User: The target is an Aeromonas toxin of the type II toxin-antitoxin RelE/ParE family, possibly just one domain of it.

Target sequence: MNSFSLGWEDAALDDRGAIYEFLVEFNLEAAERTDRLIEEAAESLMLQPHRHPACSDGNGRKMVLTKIPFILIYSVDTKMNCVRVMRVFHQAQKIPKLDH

Starting binder: SELWGALQDLYFAIKEFKKNGKELSEEDEEEYRRLAEEFLEAEFSGEELSEEEIEEILSRLSRIANHINN

Co-folded model of the target and the binder:
């Protein structure tokens, strides 16, 4: 019943921007839909931010999106009653692996 | 899949390459665009690419990446 406020760290906003810029080059509708789904996923954290598992390194929590292949890394600040999205990653983003 | 990360990262690597006054060949430009469009069409249509298709695309992307990372 307690709603958390939602914030975005600069790195997460940069991640969203990069995703949008890449996609808009090829498909405006896909770019807009993807960014909307990222926003909606983050907003869902405001009601039940502890529903998703902690990251294995102990640094934040991980929400796996189901409609698009992205992951939100976020933290919950219970003192400030705030959820902060720290990063937005594609499930497997590895340009060095292209060398294989 | 690995393809999204590979395509996104290479997009920005190519952009930086061009910003530094360098040029990718016309063939590499067209191949990158075609591979990106093919993948994104499959991704947003919900169709999965086979493991063989994914590896082939990654191999082609790696060749382009080598042209800008050398």
């Amino acid at each position: 019943m307690n709603s958390f406020s939602l914030g975005w760290e600069d790195a997460a906003l940069d991640d969203r921007g990069a995703i949008y810029e890449f996609l808009v080059e090829f498909n405006l509708e896909a770019a807009e839909r993807t960014d909307r789904l990222i926003e909606e996923a983050a907003e869902s954290l405001m009601l039940q931010p502890h529903r998703h598992p902690a990251c294995s390194d102990g640094n934040g929590r991980k929400m796996v999106l189901t409609k698009i292949p992205f992951i939100l890394i976020y933290s919950v600040d219970t003192k400030m009653n705030c959820v902060r999205v720290m990063r937005v990653f594609h499930q497997a983003q590895k340009i060095p692996k292209l060398d294989h | 899949s690995e393809l999204w990360g590979a395509l996104q990262d290479l997009y920005f690597a190519i952009k930086e390459f061009k910003k530094n006054g360098k040029e990718l060949s016309e063939e590499d430009e067209e191949e990158y665009r075609r591979l990106a469009e093919e993948f994104l069409e499959a991704e947003f249509s919900g169709e999965e690419l086979s493991e063989e298709e994914i590896e082939e695309i990654l191999s082609r992307l790696s060749r382009i990446a080598n042209h800008i990372n050398n």

Where is the site?

Expert: It centers on a helical stretch of the target carrying Phe22, Leu23 and Phe26, bordered by the acidic Glu21 and Glu25, with Pro69, Phe70 and His90 nearby. The binder covers it with its first and second helices. All structures and binding outcomes here come from prediction, not measurement.

User: The first step changes the binder's arginine 33 to leucine, glutamate 43 to isoleucine and leucine 58 to isoleucine. What happens?

Expert: A large predicted loss, with no reliable placement of the binder. In its second helix, Arg33 gives up a salt bridge to target Glu25 and contact with Phe26, while Glu43 had rested on Pro69. Position 58, in the third helix, had no stable contact. The starting design remains the running best.

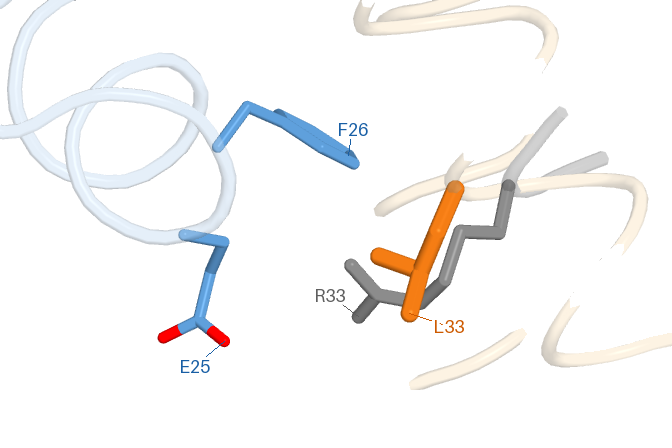
Arginine 33 to leucine near target Glu25 and Phe26, with old side chains gray, new ones orange and target residues blue. Dashes in these pictures mark polar contacts in a single prediction; a bond that most other predictions lack is treated as absent in the text.

User: What about leucine 10 to phenylalanine with lysine 15 to arginine?

Expert: The pair gives a predicted loss. Both sit in the first helix, where position 10 stays off the target and Arg15 preserves the salt bridge to target Glu21. The contacts don't explain the drop.

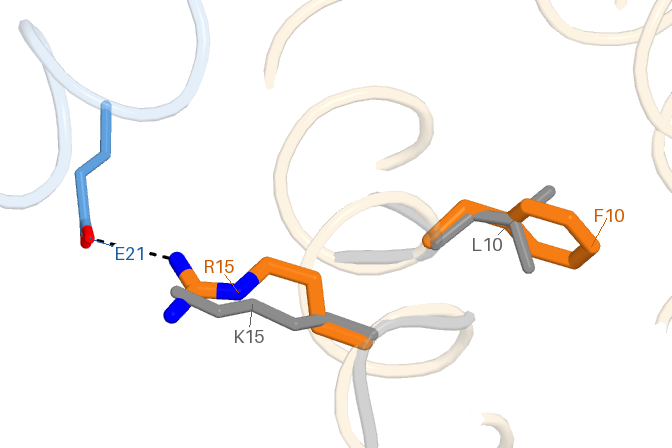
Lysine 15 to arginine and leucine 10 to phenylalanine, with target Glu21 and the old binder laid onto the new pose.

User: And tryptophan 4 to tyrosine with tyrosine 11 to phenylalanine?

Expert: That is a predicted gain, and both substitutions enter the running best. In the first helix, the smaller Tyr4 lets go of target Leu23 but keeps Phe22, Phe70 and His90. Phe11 lies against Glu21, Phe22 and Glu25, as tyrosine did. A smaller ring at 4 or shedding the hydroxyl at 11 may improve the fit, but their effects can't be separated.

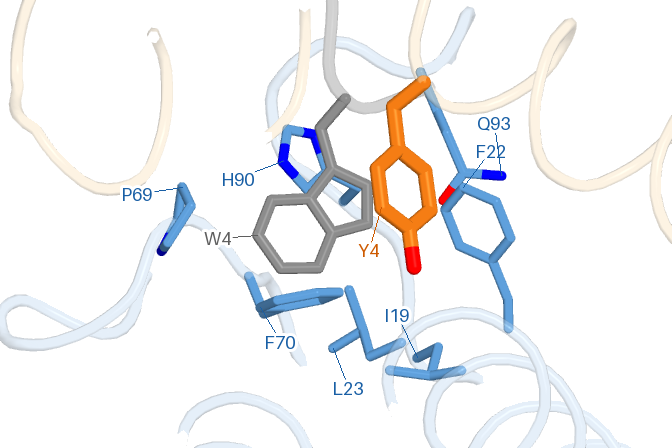
Tryptophan 4 to tyrosine among target Phe22, Leu23, Phe70 and His90.

User: Next come glycine 5 to leucine, glutamate 37 to isoleucine and leucine 40 to isoleucine.

Expert: Together they bring a predicted gain and are carried forward. Leu5 reaches target Ala92 and Gln93, where glycine made no lasting contact. In the second helix, Ile37 replaces a charge against Phe26, and Ile40 adds Asn27 to its contacts with Phe22, Leu23 and Phe26. The binder's Phe11 now meets Phe26 too. Fuller nonpolar coverage plausibly helps.

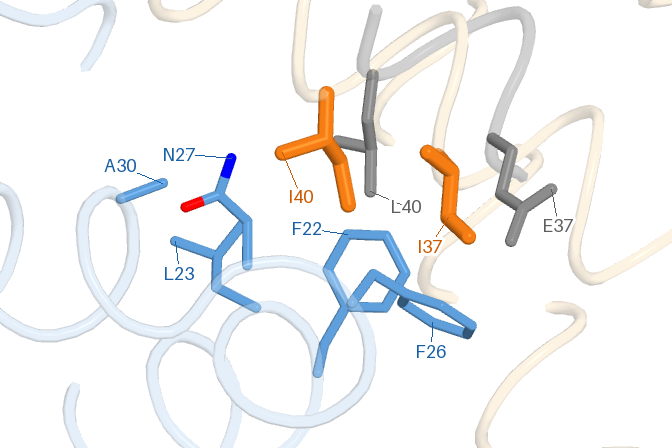
Leucine 40 to isoleucine and glutamate 37 to isoleucine beside target Phe22, Leu23, Phe26 and Asn27.

User: How do tyrosine 4 to arginine and arginine 33 to glutamine fare?

Expert: They produce a large predicted loss, leaving the binder's position uncertain. A charged chain replaces the ring that lay against target Phe22, Phe70 and His90, and neutral glutamine cannot form the salt bridge to Glu25. Either could be responsible.

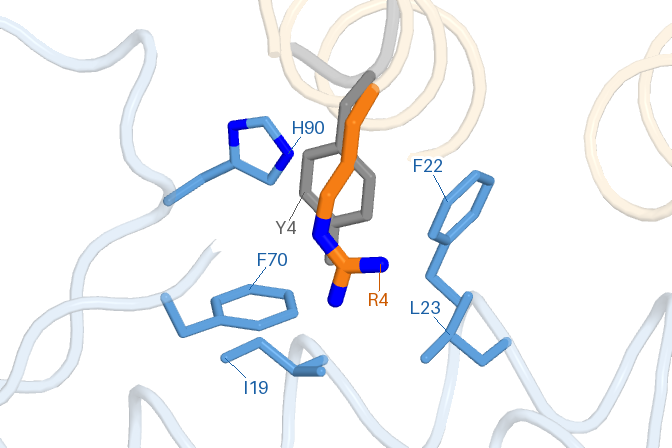
Tyrosine 4 to arginine, laid onto the earlier pose near target Phe22, Phe70 and His90.

User: Suppose the step is tyrosine 4 to phenylalanine with leucine 5 to alanine.

Expert: The result is a predicted loss. Phe4 keeps tyrosine's partners, but Ala5 falls short of target Ala92 and Gln93. That points to leucine's reach, although the missing hydroxyl at 4 may also matter.

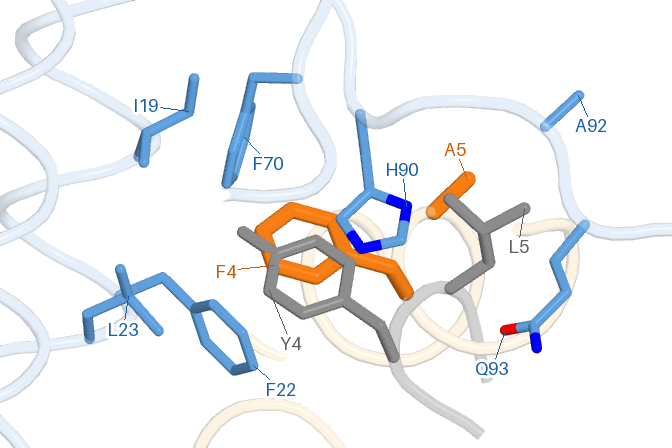
Tyrosine 4 to phenylalanine and leucine 5 to alanine, with target Phe22, Phe70, His90, Ala92 and Gln93.

User: What follows from glutamate 2 to aspartate, phenylalanine 11 to isoleucine and arginine 33 to methionine?

Expert: A large predicted loss, and no dependable bound structure. Glu2, at the start of the first helix, only grazed target Ala92. Likelier causes are removing the ring spanning Glu21, Phe22, Glu25 and Phe26, or the charge paired with Glu25.

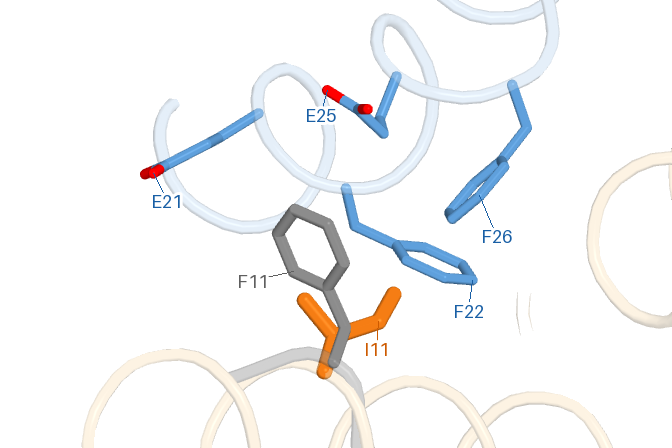
Phenylalanine 11 to isoleucine, laid onto the earlier pose beside target Glu21, Phe22, Glu25 and Phe26.

User: And phenylalanine 11 to leucine with phenylalanine 12 to leucine?

Expert: Here the predicted loss is large, and the binder finds no settled position. Phe11 had covered the target's Phe22 and Phe26, and neighboring Phe12 lay on Ala18 and Glu21. Leucine is still hydrophobic, so ring size or flatness probably matters at one or both positions.

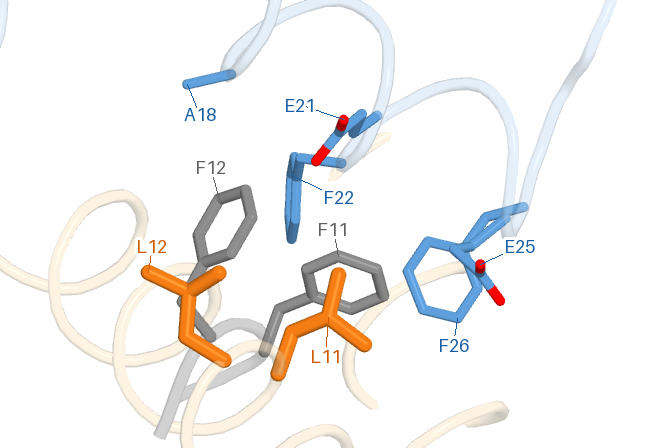
Phenylalanines 11 and 12 to leucine near target Ala18, Glu21, Phe22, Glu25 and Phe26.

User: What does lysine 15 to glutamate with glutamate 41 to glutamine do?

Expert: It leads to a predicted loss. The salt bridge to target Glu21 becomes a meeting of negative charges, which probably repel. In the second helix, position 41 loses its faint contact with Asn27, and Glu43 leaves Pro69.

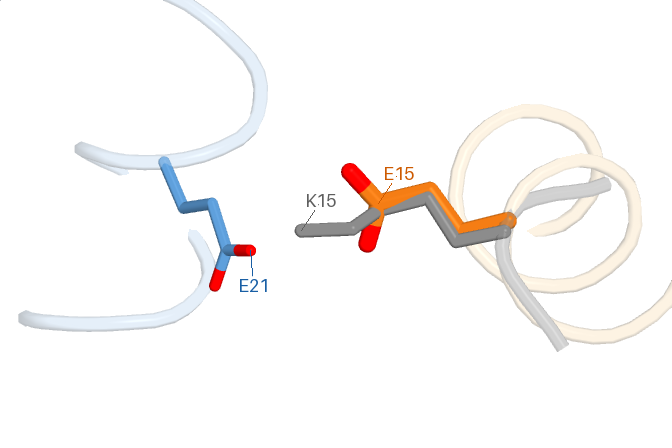
Lysine 15 to glutamate beside target Glu21.

User: How about phenylalanine 11 to leucine with arginine 33 to tyrosine?

Expert: The prediction is a large loss, without a trustworthy arrangement of the chains. Position 11 again lacks its ring over target Phe22 and Phe26. Tyrosine at 33 might suit Phe26, but it offers Glu25 no positive charge.

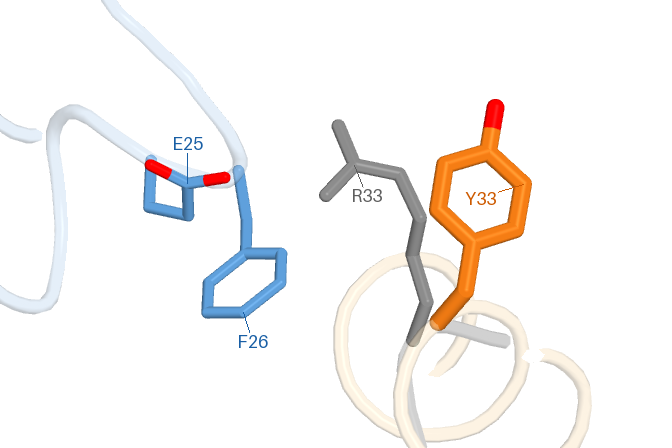
Arginine 33 to tyrosine, laid onto the earlier pose near target Glu25 and Phe26.

User: Now phenylalanine 11 to tyrosine, isoleucine 37 to phenylalanine and isoleucine 40 to leucine.

Expert: This step shows a large predicted loss, though the binder stays placed. Tyr11 misses target Phe26, the bulkier Phe37 only brushes it, and Leu40 gives up Asn27. Positions 11 and 40 are back to their starting residues, and the fit around Phe26 appears to loosen.

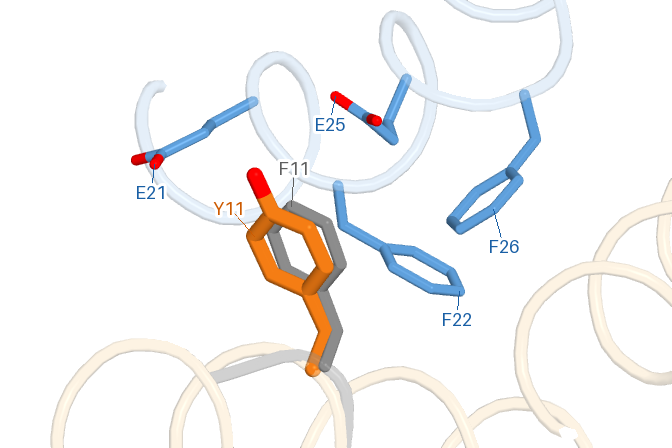
Phenylalanine 11 to tyrosine against target Glu21, Phe22, Glu25 and Phe26.

User: What of phenylalanine 11 to histidine with alanine 36 to threonine?

Expert: A large predicted loss follows. The smaller, more polar His11 keeps target Phe22 and Glu25 but loses Glu21 and Phe26. Thr36, in the second helix, retains Phe26 and adds Phe22, which the binder's Phe12 also reaches, while Glu43 leaves Pro69. The added contacts apparently don't compensate, and threonine may itself crowd the site.

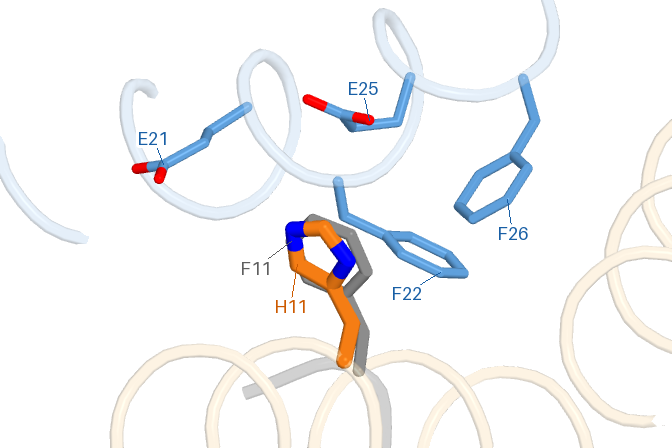
Phenylalanine 11 to histidine beside target Glu21, Phe22, Glu25 and Phe26.

User: And tyrosine 32 to phenylalanine with serine 45 to alanine?

Expert: The prediction is essentially unchanged, so the running best stays. Either ring at 32, in the second helix, rests on target Phe26, suggesting the hydroxyl is dispensable. Position 45 stays clear of the target.

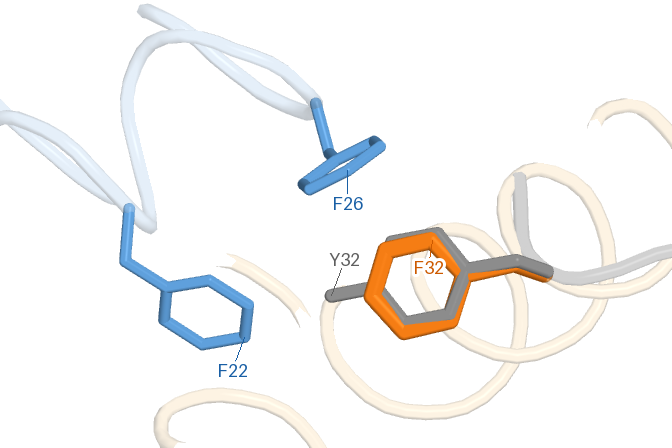
Tyrosine 32 to phenylalanine near target Phe22 and Phe26.

User: What happens with glutamate 38 to aspartate and phenylalanine 44 to glutamine?

Expert: They yield a predicted gain, and both join the running best. Near the end of the second helix, Gln44 gives up target Leu23, keeps Ala30 and hydrogen bonds to the target's own Arg33. A polar group may suit this edge better than a ring. Position 38 makes no stable contact either way, but could contribute indirectly.

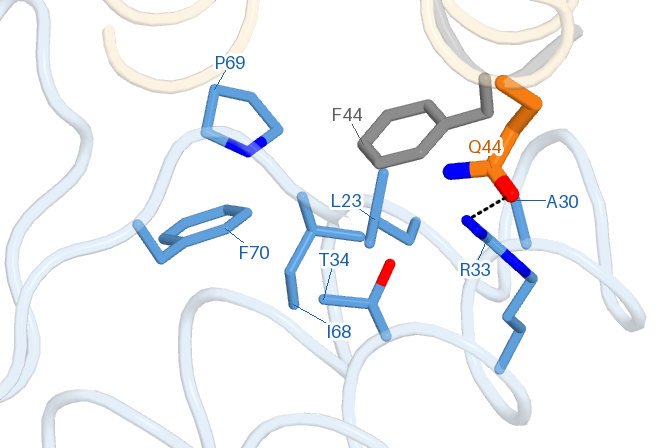
Phenylalanine 44 to glutamine among target Leu23, Ala30 and Arg33.

User: Then glutamine 8 to valine, phenylalanine 12 to arginine and glutamine 44 to glutamate?

Expert: The combination is a predicted loss. Val8, in the first helix, still touches target Phe22, and Glu44 forms a salt bridge with target Arg33. However, Arg12 loses Glu21 and only skims Ala18, and Glu43 leaves Pro69. The lost packing may outweigh the new charge pair.

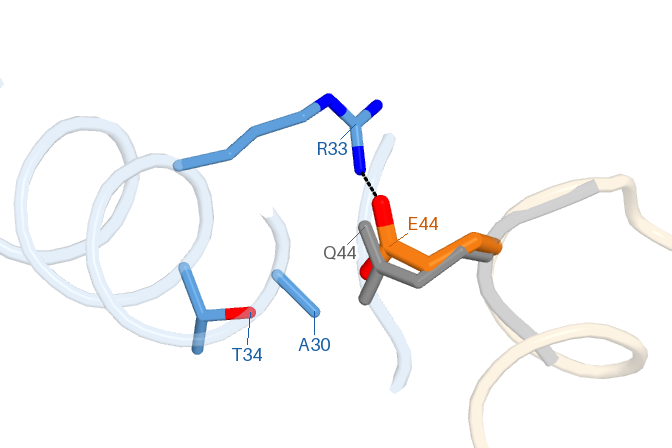
Glutamine 44 to glutamate near target Ala30, Arg33 and Thr34.

User: What about glutamine 8 to valine with phenylalanine 12 to aspartate?

Expert: That brings a large predicted loss and leaves the binding mode unresolved. Val8 kept its contact with target Phe22 in the previous step, so suspicion falls on Asp12, which removes the ring from Ala18 and would put negative charge near Glu21.

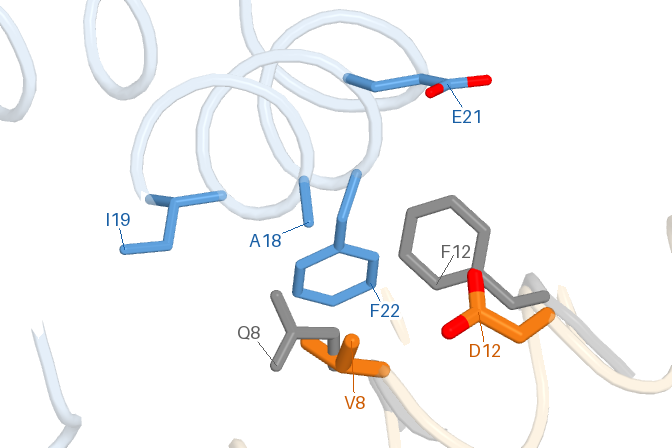
Glutamine 8 to valine and phenylalanine 12 to aspartate, laid onto the earlier pose by target Ala18, Glu21 and Phe22.

User: Consider alanine 36 to leucine, isoleucine 40 to phenylalanine and glutamate 43 to phenylalanine.

Expert: The predicted loss is large, with no convincing docked position. Ala36 and Ile40 already sit against target Phe26, so bigger side chains may not fit. Phenylalanine also cannot make the hydrogen bond to target His90 that Glu43 has in the running best, alongside its Pro69 contact.

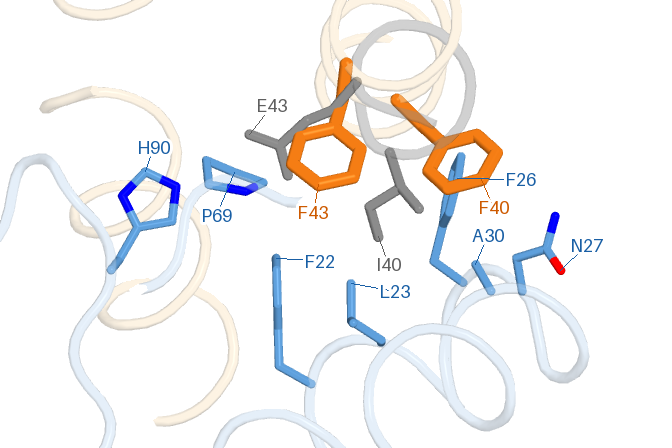
Isoleucine 40 to phenylalanine and glutamate 43 to phenylalanine, with target Phe22, Phe26, Pro69 and His90.

User: And isoleucine 40 to glutamine with glutamine 44 to lysine?

Expert: These give a large predicted loss, and the binder cannot be placed with confidence. Gln40 would bring a polar amide against target Phe22, Leu23 and Phe26, while Lys44 would face target Arg33 with a like charge. Both are plausible causes.

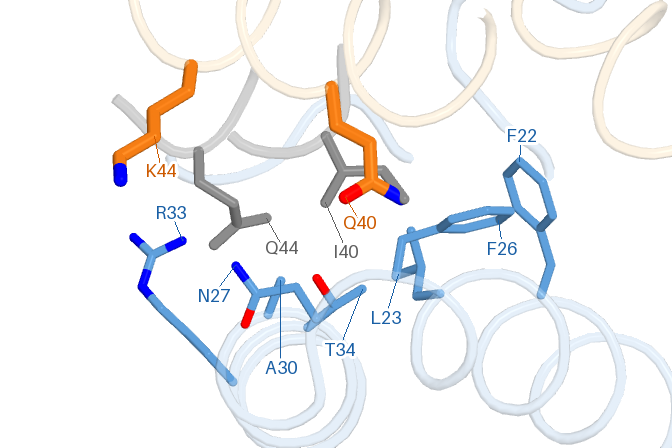
Isoleucine 40 to glutamine and glutamine 44 to lysine near target Phe22, Leu23, Phe26 and Arg33.

User: How do tyrosine 4 to valine and arginine 33 to aspartate turn out?

Expert: As a large predicted loss, with the binder's placement in doubt. Valine is probably too short to span target Phe22, Phe70 and His90, and aspartate would oppose Glu25, which arginine attracted.

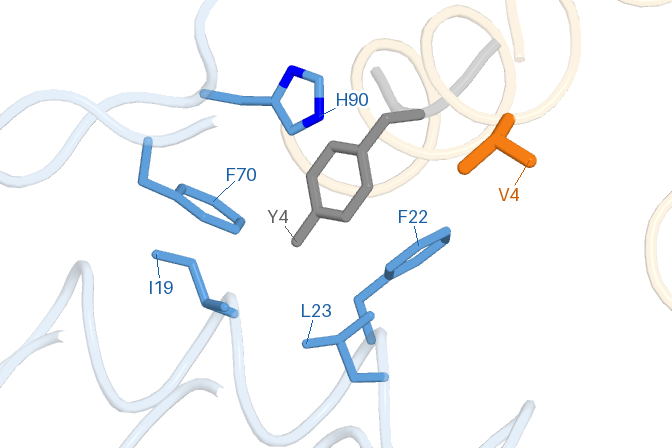
Tyrosine 4 to valine among target Phe22, Phe70 and His90.

User: Which design is best overall?

Expert: The one combining Tyr4, Leu5, Phe11, Ile37, Asp38, Ile40 and Gln44. It shows a large predicted gain over the start, with a confidently modelled interface.

Final sequence: SELYLALQDLFFAIKEFKKNGKELSEEDEEEYRRLAIDFIEAEQSGEELSEEEIEEILSRLSRIANHINN

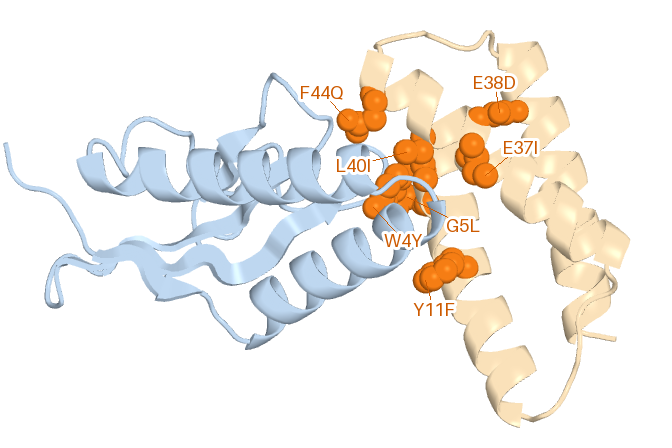
The final complex, with the target pale blue, the binder pale orange and side chains that differ from the start as orange spheres.

User: So what does this target want from a binder?

Expert: The predictions favor close nonpolar coverage of its Phe22 and Phe26. On the binder's first helix, that means phenylalanine at 11, flanked by tyrosine at 4 toward Phe70 and His90, leucine at 5 toward Ala92 and Gln93, and phenylalanine at 12 over Ala18. On the second, they favor tyrosine or phenylalanine at 32, a small alanine at 36, and isoleucines at 37 and 40.

Around that core, they favor complementary polar groups: binder Lys15 for target Glu21, Arg33 for Glu25, Glu43 for His90, and Gln44 for the target's Arg33.

Substitutions came in groups, so each preference is an inference. The predictions argue against removing the rings at 4, 11 or 12, replacing the binder's Arg33, adding bulk at 36, 37 or 40, making 40 polar, or setting like charges face to face.